The starting design is a helical minibinder of 73 residues, modelled against a single-stranded DNA-binding protein from Oscillospiraceae.

Target: MLSICTLNGRMVDEPRLNEKGKTTSVQFALAVDRPWIGGKKSGCDFFKCVAFGRTAQFICSNFVKGQLVAISGRLQNSSYETTAGEKRYKTEILVNNADFAGGKPATQYADTDDSGLPPYDERM

Starting binder: SSLEELLTDEVLDRIFENYGPEFNYFLQQNPKYSGKMGNIGDHPHKEVAEFIRESLKDEDFREFMEGFVEDLQ

The predicted pose of the binder on its target:
């Protein structure tokens, strides 16, 4: 079934490579600005992501906290049943591709409201 | 063995909460497991726990599980 997710976001934290047996992985979160409403910023959304193999290695080697990243992938669930019989559900993005999305890491750069109104994008 | 004793229900819950995607990926990449269990979320806890205990007979699976226990310590 079709499942496609493509977004630009900022790394919430430093990505840390995880190795278990022969499996390499990274779990990380992206902060994605919401569309402006009435000419005003409306906050951001946070999305949990997971990547494996070469994609995980690329992300951990090339991105730091606060840096913009472009990703594509699909939605998946990470669910399980606890010992007490409680179902736990998480929705996450399985990242298939990651790429640079611009500028230097923003860890020392304060986000401000100076950006004003949303930029006009004629490519849309 | 000591690994079986360390893999309590509480530790398993922590492994699945923190490393569920890694666990499912490992199962799905290994044909000897994927036919029996490809996603822990599709099974009751008891079935997953029994599958894990039986699979500890396989050294690759033991090594995989040891990695999680070490990360949680």
């Amino acid at each position: 079934m079709l499942s496609i997710c493509t977004l630009n976001g900022r790394m919430v934290d430093e990505p840390r490579l995880n190795e278990k047996g022969k499996t390499t992985s990274v779990q990380f979160a992206l902060a994605v600005d919401r569309p402006w409403i009435g000419g005003k910023k409306s906050g951001c959304d946070f999305f949990k992501c997971v990547a494996f193999g070469r994609t995980a290695q690329f992300i951990c080697s090339n991105f730091v906290k606060g840096q913009l990243v472009a990703i594509s992938g699909r939605l998946q669930n990470s669910s399980y049943e606890t010992t007490a019989g409680e179902k736990r559900y998480k929705t996450e993005i399985l990242v298939n591709n990651a790429d640079f999305a611009g500028g230097k890491p923003a860890t020392q750069y304060a986000d401000t409201d100076d950006s004003g109104l949303p930029p006009y994008d004629e490519r849309m | 063995s000591s690994l079986e004793e360390l893999l309590t229900d509480e530790v398993l819950d922590r492994i699945f909460e923190n490393y569920g995607p890694e666990f499912n990926y490992f199962l799905q990449q290994n044909p000897k497991y994927s036919g029996k269990m490809g996603n822990i979320g599709d099974h009751p806890h008891k079935e997953v726990a029994e599958f894990i205990r039986e699979s500890l007979k396989d050294e690759d699976f033991r090594e995989f599980m040891e990695g999680f226990v070490e990360d949680l310590q």

The binder's second helix lies across the target's strands. At one end, binder D9 and D13 meet target T83, while binder F16 and E17 rest against target Y80. Farther along, binder P21, E22 and Y25 cover the surface around target S25, Q27, V50 and F52. Binder G41, in a loop, and H45, in the third helix, hydrogen-bond to the backbone of target S79 and E81, respectively, and the fourth helix reaches target K20.

All structures and binding effects here are computed, and only experiments could confirm them. Each variant is compared with its parent, the best design up to that point, and changes always refer to binder residues.

## Variant 1: F26L/F68L

With F26L/F68L, predicted affinity is essentially unchanged, and the parent stays. Position 26 only grazes target T23 with either side chain, while L68 gives up most of the contact that F68 makes with target K20. Binder D60 gains a salt bridge to target K22. Neither ring appears essential.

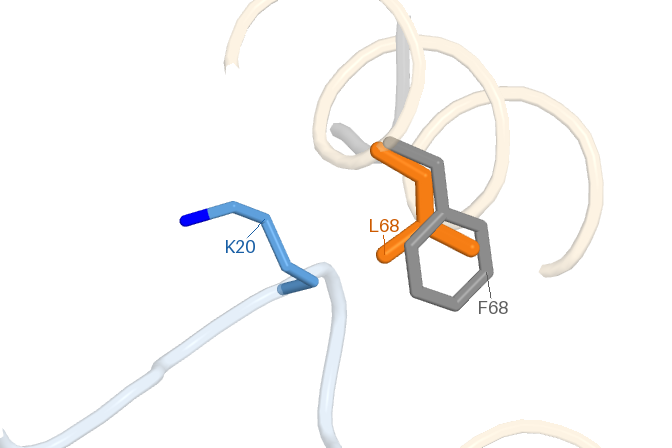
F68L beside target K20, with the old side chain in gray, the new one in orange and target residues in blue. Each close-up shows one of several predicted models, with close polar atoms joined by dashes; the description keeps to bonds found in a majority of the models.

## Variant 2: E17Y/E22K/H45F/D71E

E17Y/E22K/H45F/D71E scores far below the parent. Y17 still lies against target Y80 but loses the glutamate's hydrogen bond to it and the salt bridge to target K90. Binder K22 leaves target S25 and Q27 for target N18, K20, T23 and F52. F45 loses the histidine's bonds to target E81, and E71 trades a salt bridge to target K20 for a hydrogen bond to target N18. The lost polar pairings may account for the drop, but no single change can be blamed.

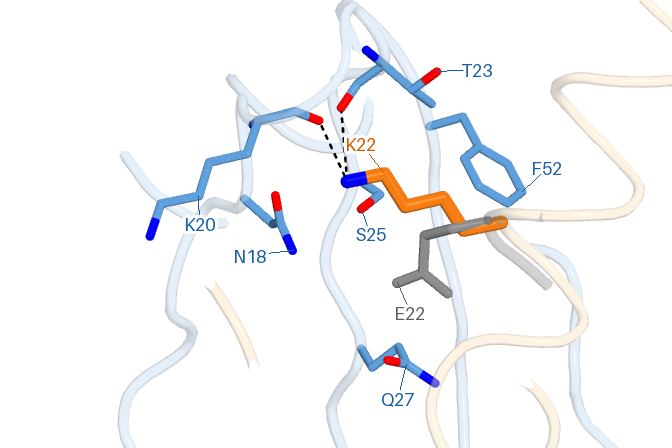
E22K among target N18, K20, T23, S25, Q27 and F52.

## Variant 3: D9E/D13V/E22H/P44A

D9E/D13V/E22H/P44A is predicted to bind worse. Valine cannot reproduce the hydrogen bonds from D13 to target T83, and E9 only brushes that threonine. H22 keeps a bond to target S25 but loses Q27, while position 44 remains marginal. A looser hold on the T83 loop is one plausible cause.

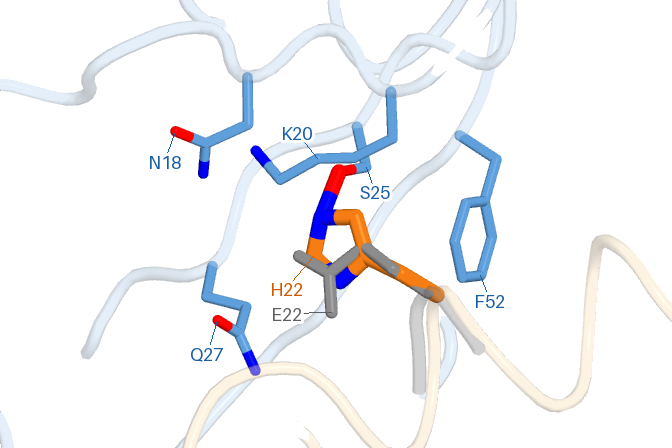
E22H with target N18, K20, S25, Q27 and F52.

## Variant 4: E17D/G41N

E17D/G41N is expected to reduce affinity sharply, and the model cannot place it reliably on the target. In the parent, E17 reaches target Y80 and K90, which a shorter aspartate may fail to do. G41 bonds through its backbone to target S79 and K87, where any side chain could crowd the fit.

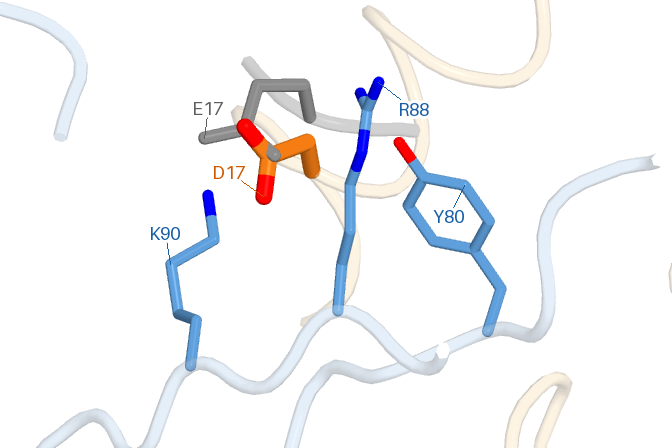
E17D near target Y80, R88 and K90.

## Variant 5: P21F/E22H/Y25W/D71S

Predicted affinity is lower for P21F/E22H/Y25W/D71S. F21 extends the proline's footprint to target Q76 and N77, and W25 keeps the tyrosine's partners, target T23 and F52. However, H22 again lacks contact with target Q27, and S71 gives up the salt bridge to target K20. The larger rings bring no net benefit in this combination.

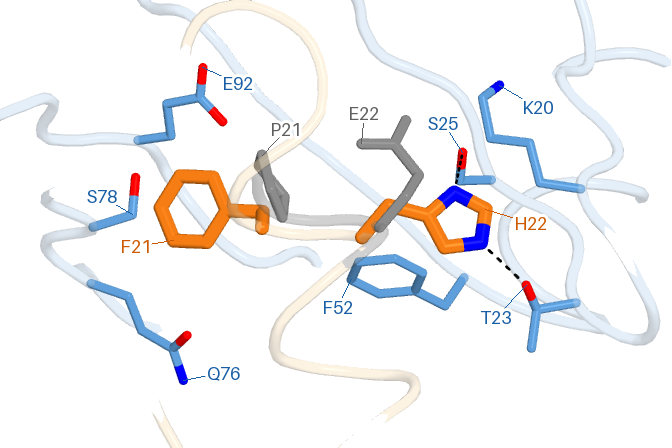
P21F and E22H with target K20, T23, S25, F52, Q76, S78 and E92.

## Variant 6: D9G/F16L/P21D/E22A

The predicted effect of D9G/F16L/P21D/E22A is strongly negative, and no dependable complex emerges. The parent's contacts suggest several hazards. D21 would bring a negative charge near target E92, A22 cannot make the glutamate's bonds to target S25 and Q27, and L16 removes a ring from beside target Y80. Glycine at 9 may also destabilize the helix.

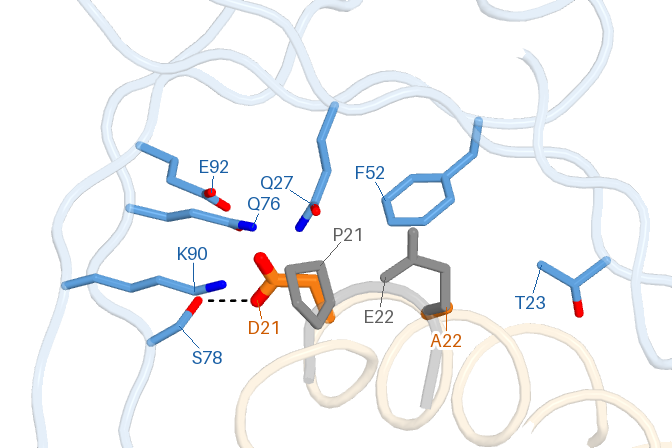
P21D and E22A with target T23, Q27, F52, Q76, S78, K90 and E92.

## Variant 7: Y19H/E22Y

Y19H/E22Y is predicted to bind much worse, with its placement left uncertain. Binder Y19 has only glancing contact with target N18 and Q27, whereas E22 hydrogen-bonds to target S25 and Q27. Tyrosine may be too bulky for the latter site, though H19 could also disturb the binder's own fold.

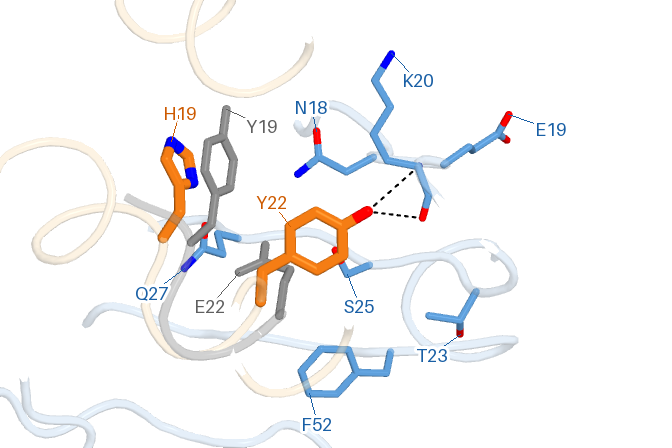
E22Y and Y19H near target N18, E19, K20, T23, S25, Q27 and F52.

## Variant 8: F16L/E22T/Y25L/G41E

F16L/E22T/Y25L/G41E scores well below the parent and yields no trustworthy binding arrangement. It removes the binder rings that meet target Y80 and F52, shortens residue 22, and adds a side chain where the binder loop approaches target S79. Any of these could contribute.

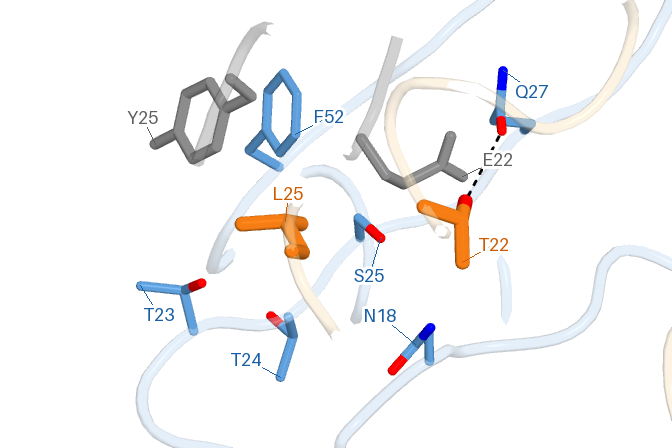
E22T and Y25L beside target N18, T23, T24, S25, Q27 and F52.

## Variant 9: E22Y/F68M

For E22Y/F68M, predicted affinity is much lower. Y22 touches target N18, T23, S25 and F52 and bonds to the backbone of target K20 and T23, but it abandons Q27. Binder P21 loses target V50, and M68 makes no lasting contact. Since F68L was tolerated, suspicion falls on the tyrosine, which may displace the helix despite its new contacts.

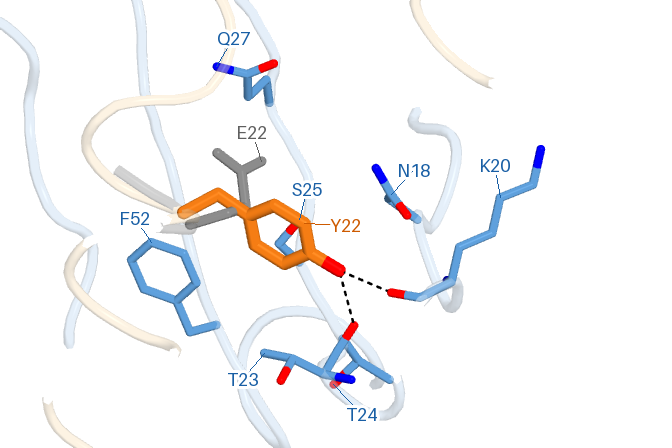
E22Y among target N18, K20, T23, T24, S25, Q27 and F52.

## Variant 10: D13E/P21S

D13E/P21S is expected to enhance affinity and becomes the new parent. The longer E13 preserves the hydrogen bonds to target T83 and also reaches target Y80. S21 stays against target V50 and adds a hydrogen bond to target E92, which proline cannot donate. Either change could drive the gain, which comes even though binder E22 loses its bond to target S25 and H45 its bonds to target E81.

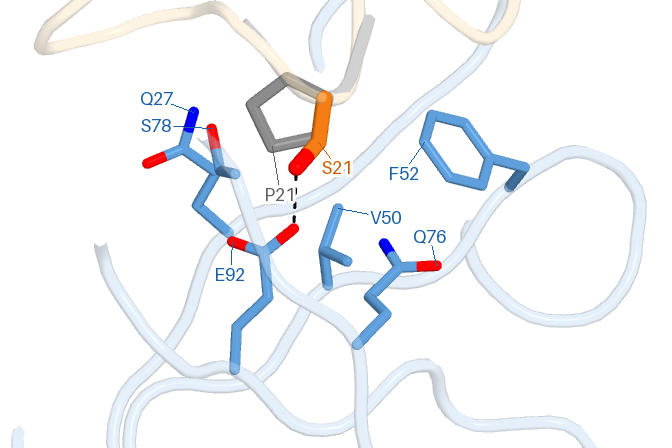
P21S with target Q27, V50, F52, Q76, S78 and E92.

## Variant 11: E13K/G67A

E13K/G67A has a large negative predicted effect. K13 retains contact with target Y80 but loses T82 and the hydrogen bonds to T83. A67 sits more closely against target K20, without compensating. As with D13V, the likely lesson is that the T83 loop favors a side chain that accepts hydrogen bonds.

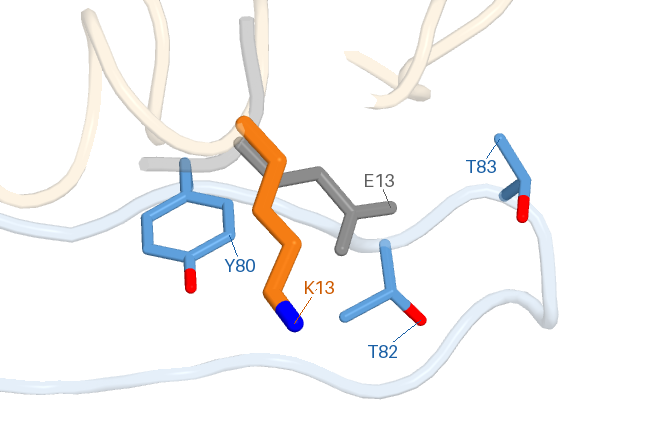
E13K beside target Y80, T82 and T83.

## Variant 12: Y25M/G41N/P44V/F64Y

Y25M/G41N/P44V/F64Y is predicted to bind far worse, and the model finds no convincing complex. M25 removes the ring that meets target T23 and F52, and N41 again replaces the glycine whose backbone bonds to target K87. These seem likelier causes than the peripheral changes near target E81 and K20, though none is tested alone.

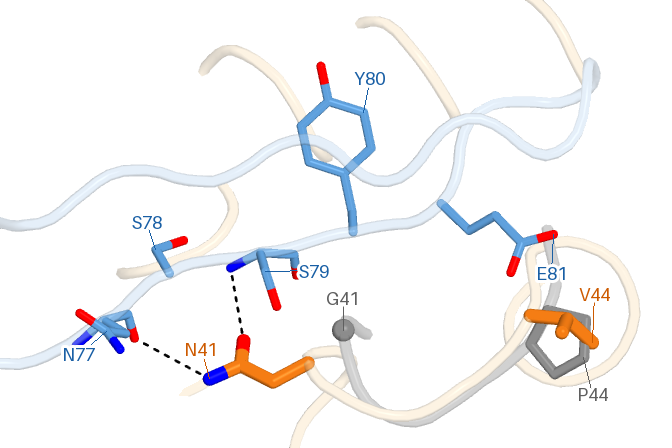
G41N and P44V along target N77, S78, S79, Y80 and E81.

## Variant 13: E13F/Y25K

Predicted affinity is far lower with E13F/Y25K, whose position on the target is unresolved. Phenylalanine cannot make the glutamate's hydrogen bonds to target T83, and lysine replaces a flat ring against target F52 with a flexible, charged chain. Both ends of the helix's footprint probably suffer.

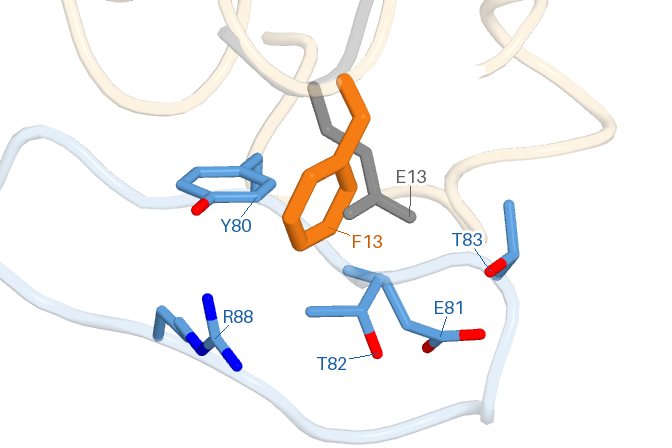
E13F near target Y80, E81, T82, T83 and R88, with the variant laid onto the parent's pose.

## Variant 14: N18H/H45F

N18H/H45F scores above the parent and is carried forward. Binder H18 keeps the backbone hydrogen bond to target Q27. F45 retains target T82 and T83, adds contact with E81 and restores a backbone bond to it. A nonpolar ring may suit the carbon-rich parts of these residues, although H18 could also contribute. H45F appeared in variant 2 as well, so a poor combination need not rule out each of its changes.

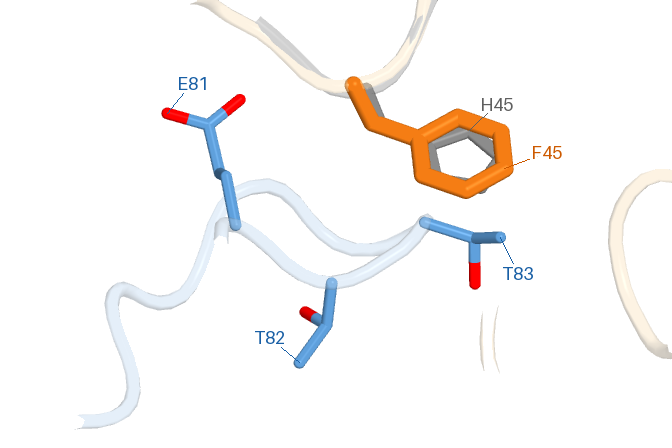
H45F against target E81, T82 and T83.

## Variant 15: E17N/S21K/Y25M/G67Q

E17N/S21K/Y25M/G67Q is expected to reduce affinity greatly, and it cannot be positioned with confidence. N17 shortens the side chain lying along target Y80, and M25 removes the ring next to target F52. K21 might pair with target E92, but it needs much more room than serine. Without a reliable structure, these remain conjectures.

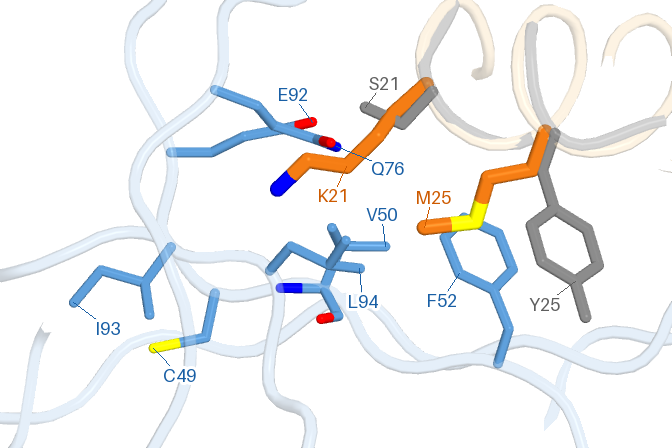
S21K and Y25M near target C49, V50, F52, Q76, E92, I93 and L94, with the variant laid onto the parent's pose.

## Variant 16: E22Q

E22Q alone scores about level with the parent, which is retained. In this parent, E22 bonds to target S25 and Q27 and touches F52, whereas Q22 only skims S25 and F52. Binder F26 and I40 gain contact with target T23 and Y80, respectively. The glutamate's charge and hydrogen bonds seem to offer little net advantage.

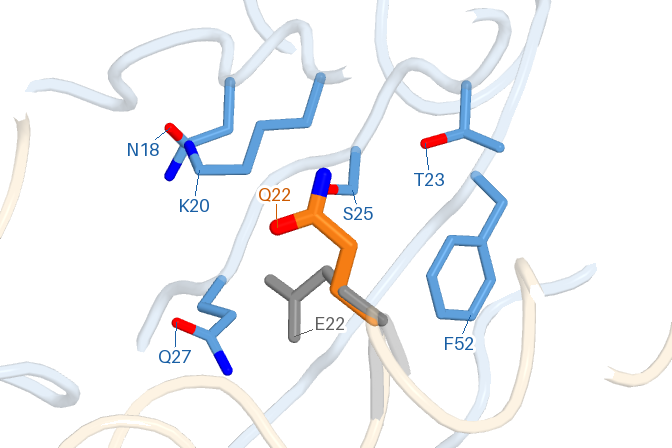
E22Q with target N18, K20, T23, S25, Q27 and F52.

## Variant 17: E22I

With E22I, predicted affinity is higher, making this the new parent. Isoleucine fits against the same target residues, S25, Q27 and F52, without hydrogen bonds, and binder I40 gains contact with target Y80. This single change earns the credit. A compact nonpolar group plausibly fills the site while avoiding the cost of stripping water from a carboxylate. Alanine and threonine may be too small and tyrosine too large, though all were tried alongside other changes.

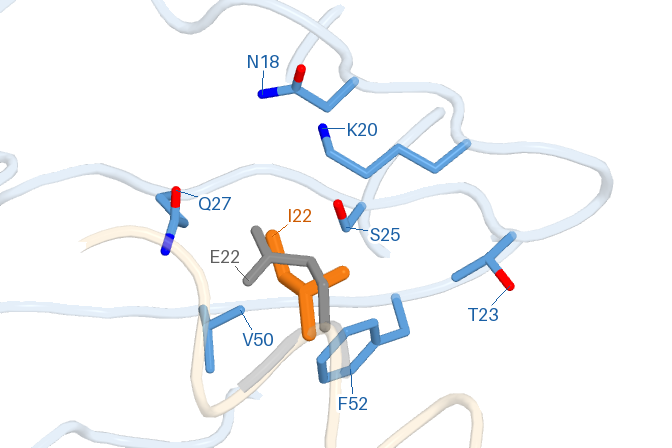
E22I among target N18, K20, T23, S25, Q27, V50 and F52.

## Variant 18: L6K/K46P/E63D/F64L

The predicted effect of L6K/K46P/E63D/F64L is positive, and all four changes are kept. D63 settles against target K20 and G21 and bonds to the G21 backbone, while binder D60 contacts target G21 and forms a salt bridge with target K22. L64 touches this loop more lightly than phenylalanine, perhaps making room. Position 6 stays off the interface, and P46 just reaches target E81. The new hold on the loop may outweigh what is lost: the contacts of binder F68 and D71 with target K20, and of I22 with target F52.

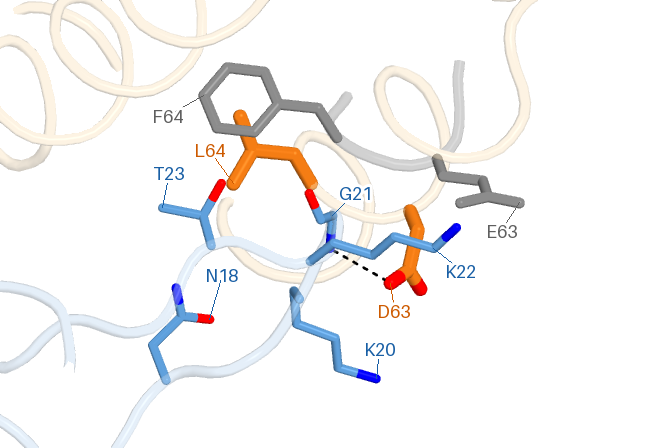
F64L and E63D beside target N18, K20, G21, K22 and T23.

## Variant 19: F26S/F45Y

F26S/F45Y scores below the parent and is set aside. S26 gains a hydrogen bond to target T23. Y45 keeps its backbone bond to target E81 but no longer nestles against that residue, and binder D60 and D63 lose contact with target G21 and K20, respectively. Other contacts are gained, so the interface does not clearly explain the decline.

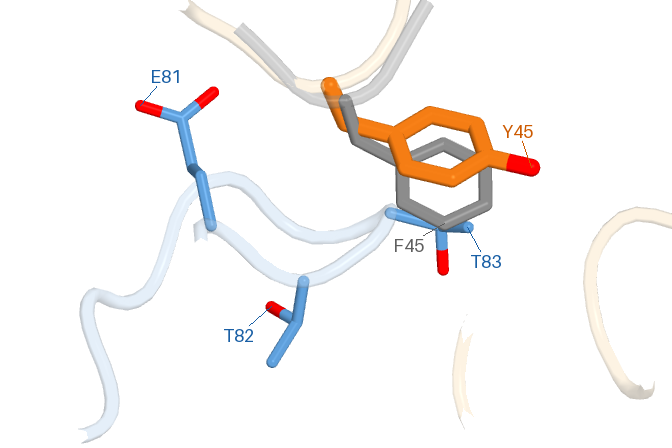
F45Y with target E81, T82 and T83.

## What the predictions favor

The best design is variant 18, which carries L6K/D13E/N18H/P21S/E22I/H45F/K46P/E63D/F64L. It is predicted to bind far better than the start, with a confidently modelled interface.

Final binder: SSLEEKLTDEVLERIFEHYGSIFNYFLQQNPKYSGKMGNIGDHPFPEVAEFIRESLKDEDFRDLMEGFVEDLQ

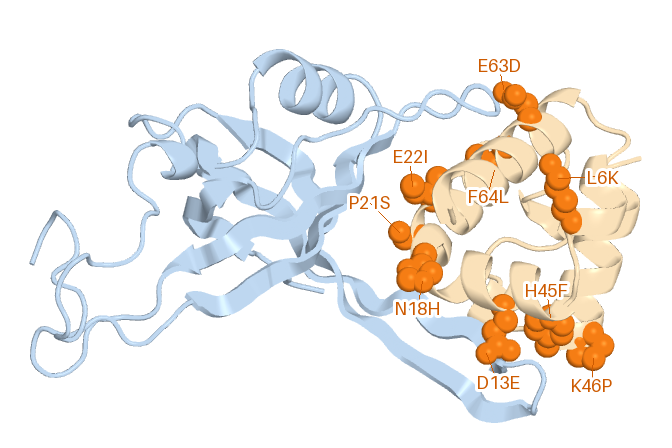
The final complex, with the target in pale blue, the binder in pale orange and side chains that differ from the start as orange spheres.

Along the second helix, the predictions favor an acidic residue at 13 to accept hydrogen bonds from target T83, with F16 and E17 against target Y80. They favor a small hydrogen-bond donor at 21 facing target E92, isoleucine at 22 against target S25 and Q27, and tyrosine at 25 over target T23 and F52. Elsewhere, the preferred arrangement has I40 beside target Y80, glycine at 41 bonding through its backbone to target S79 and K87, phenylalanine at 45 across target E81 to T83, and aspartates at 60 and 63 on the lysine-bearing loop from target K20 to K22.

The predictions argue against nonpolar or positive residues at 13, large or negative ones at 21, rings or lysine at 22, and replacing E17, Y25 or G41. Apart from E22I and E22Q, every change was tested in combination, so these preferences are inferences. Overall, the modelled target favors side chains of the right size and a few well-placed polar bonds over added bulk.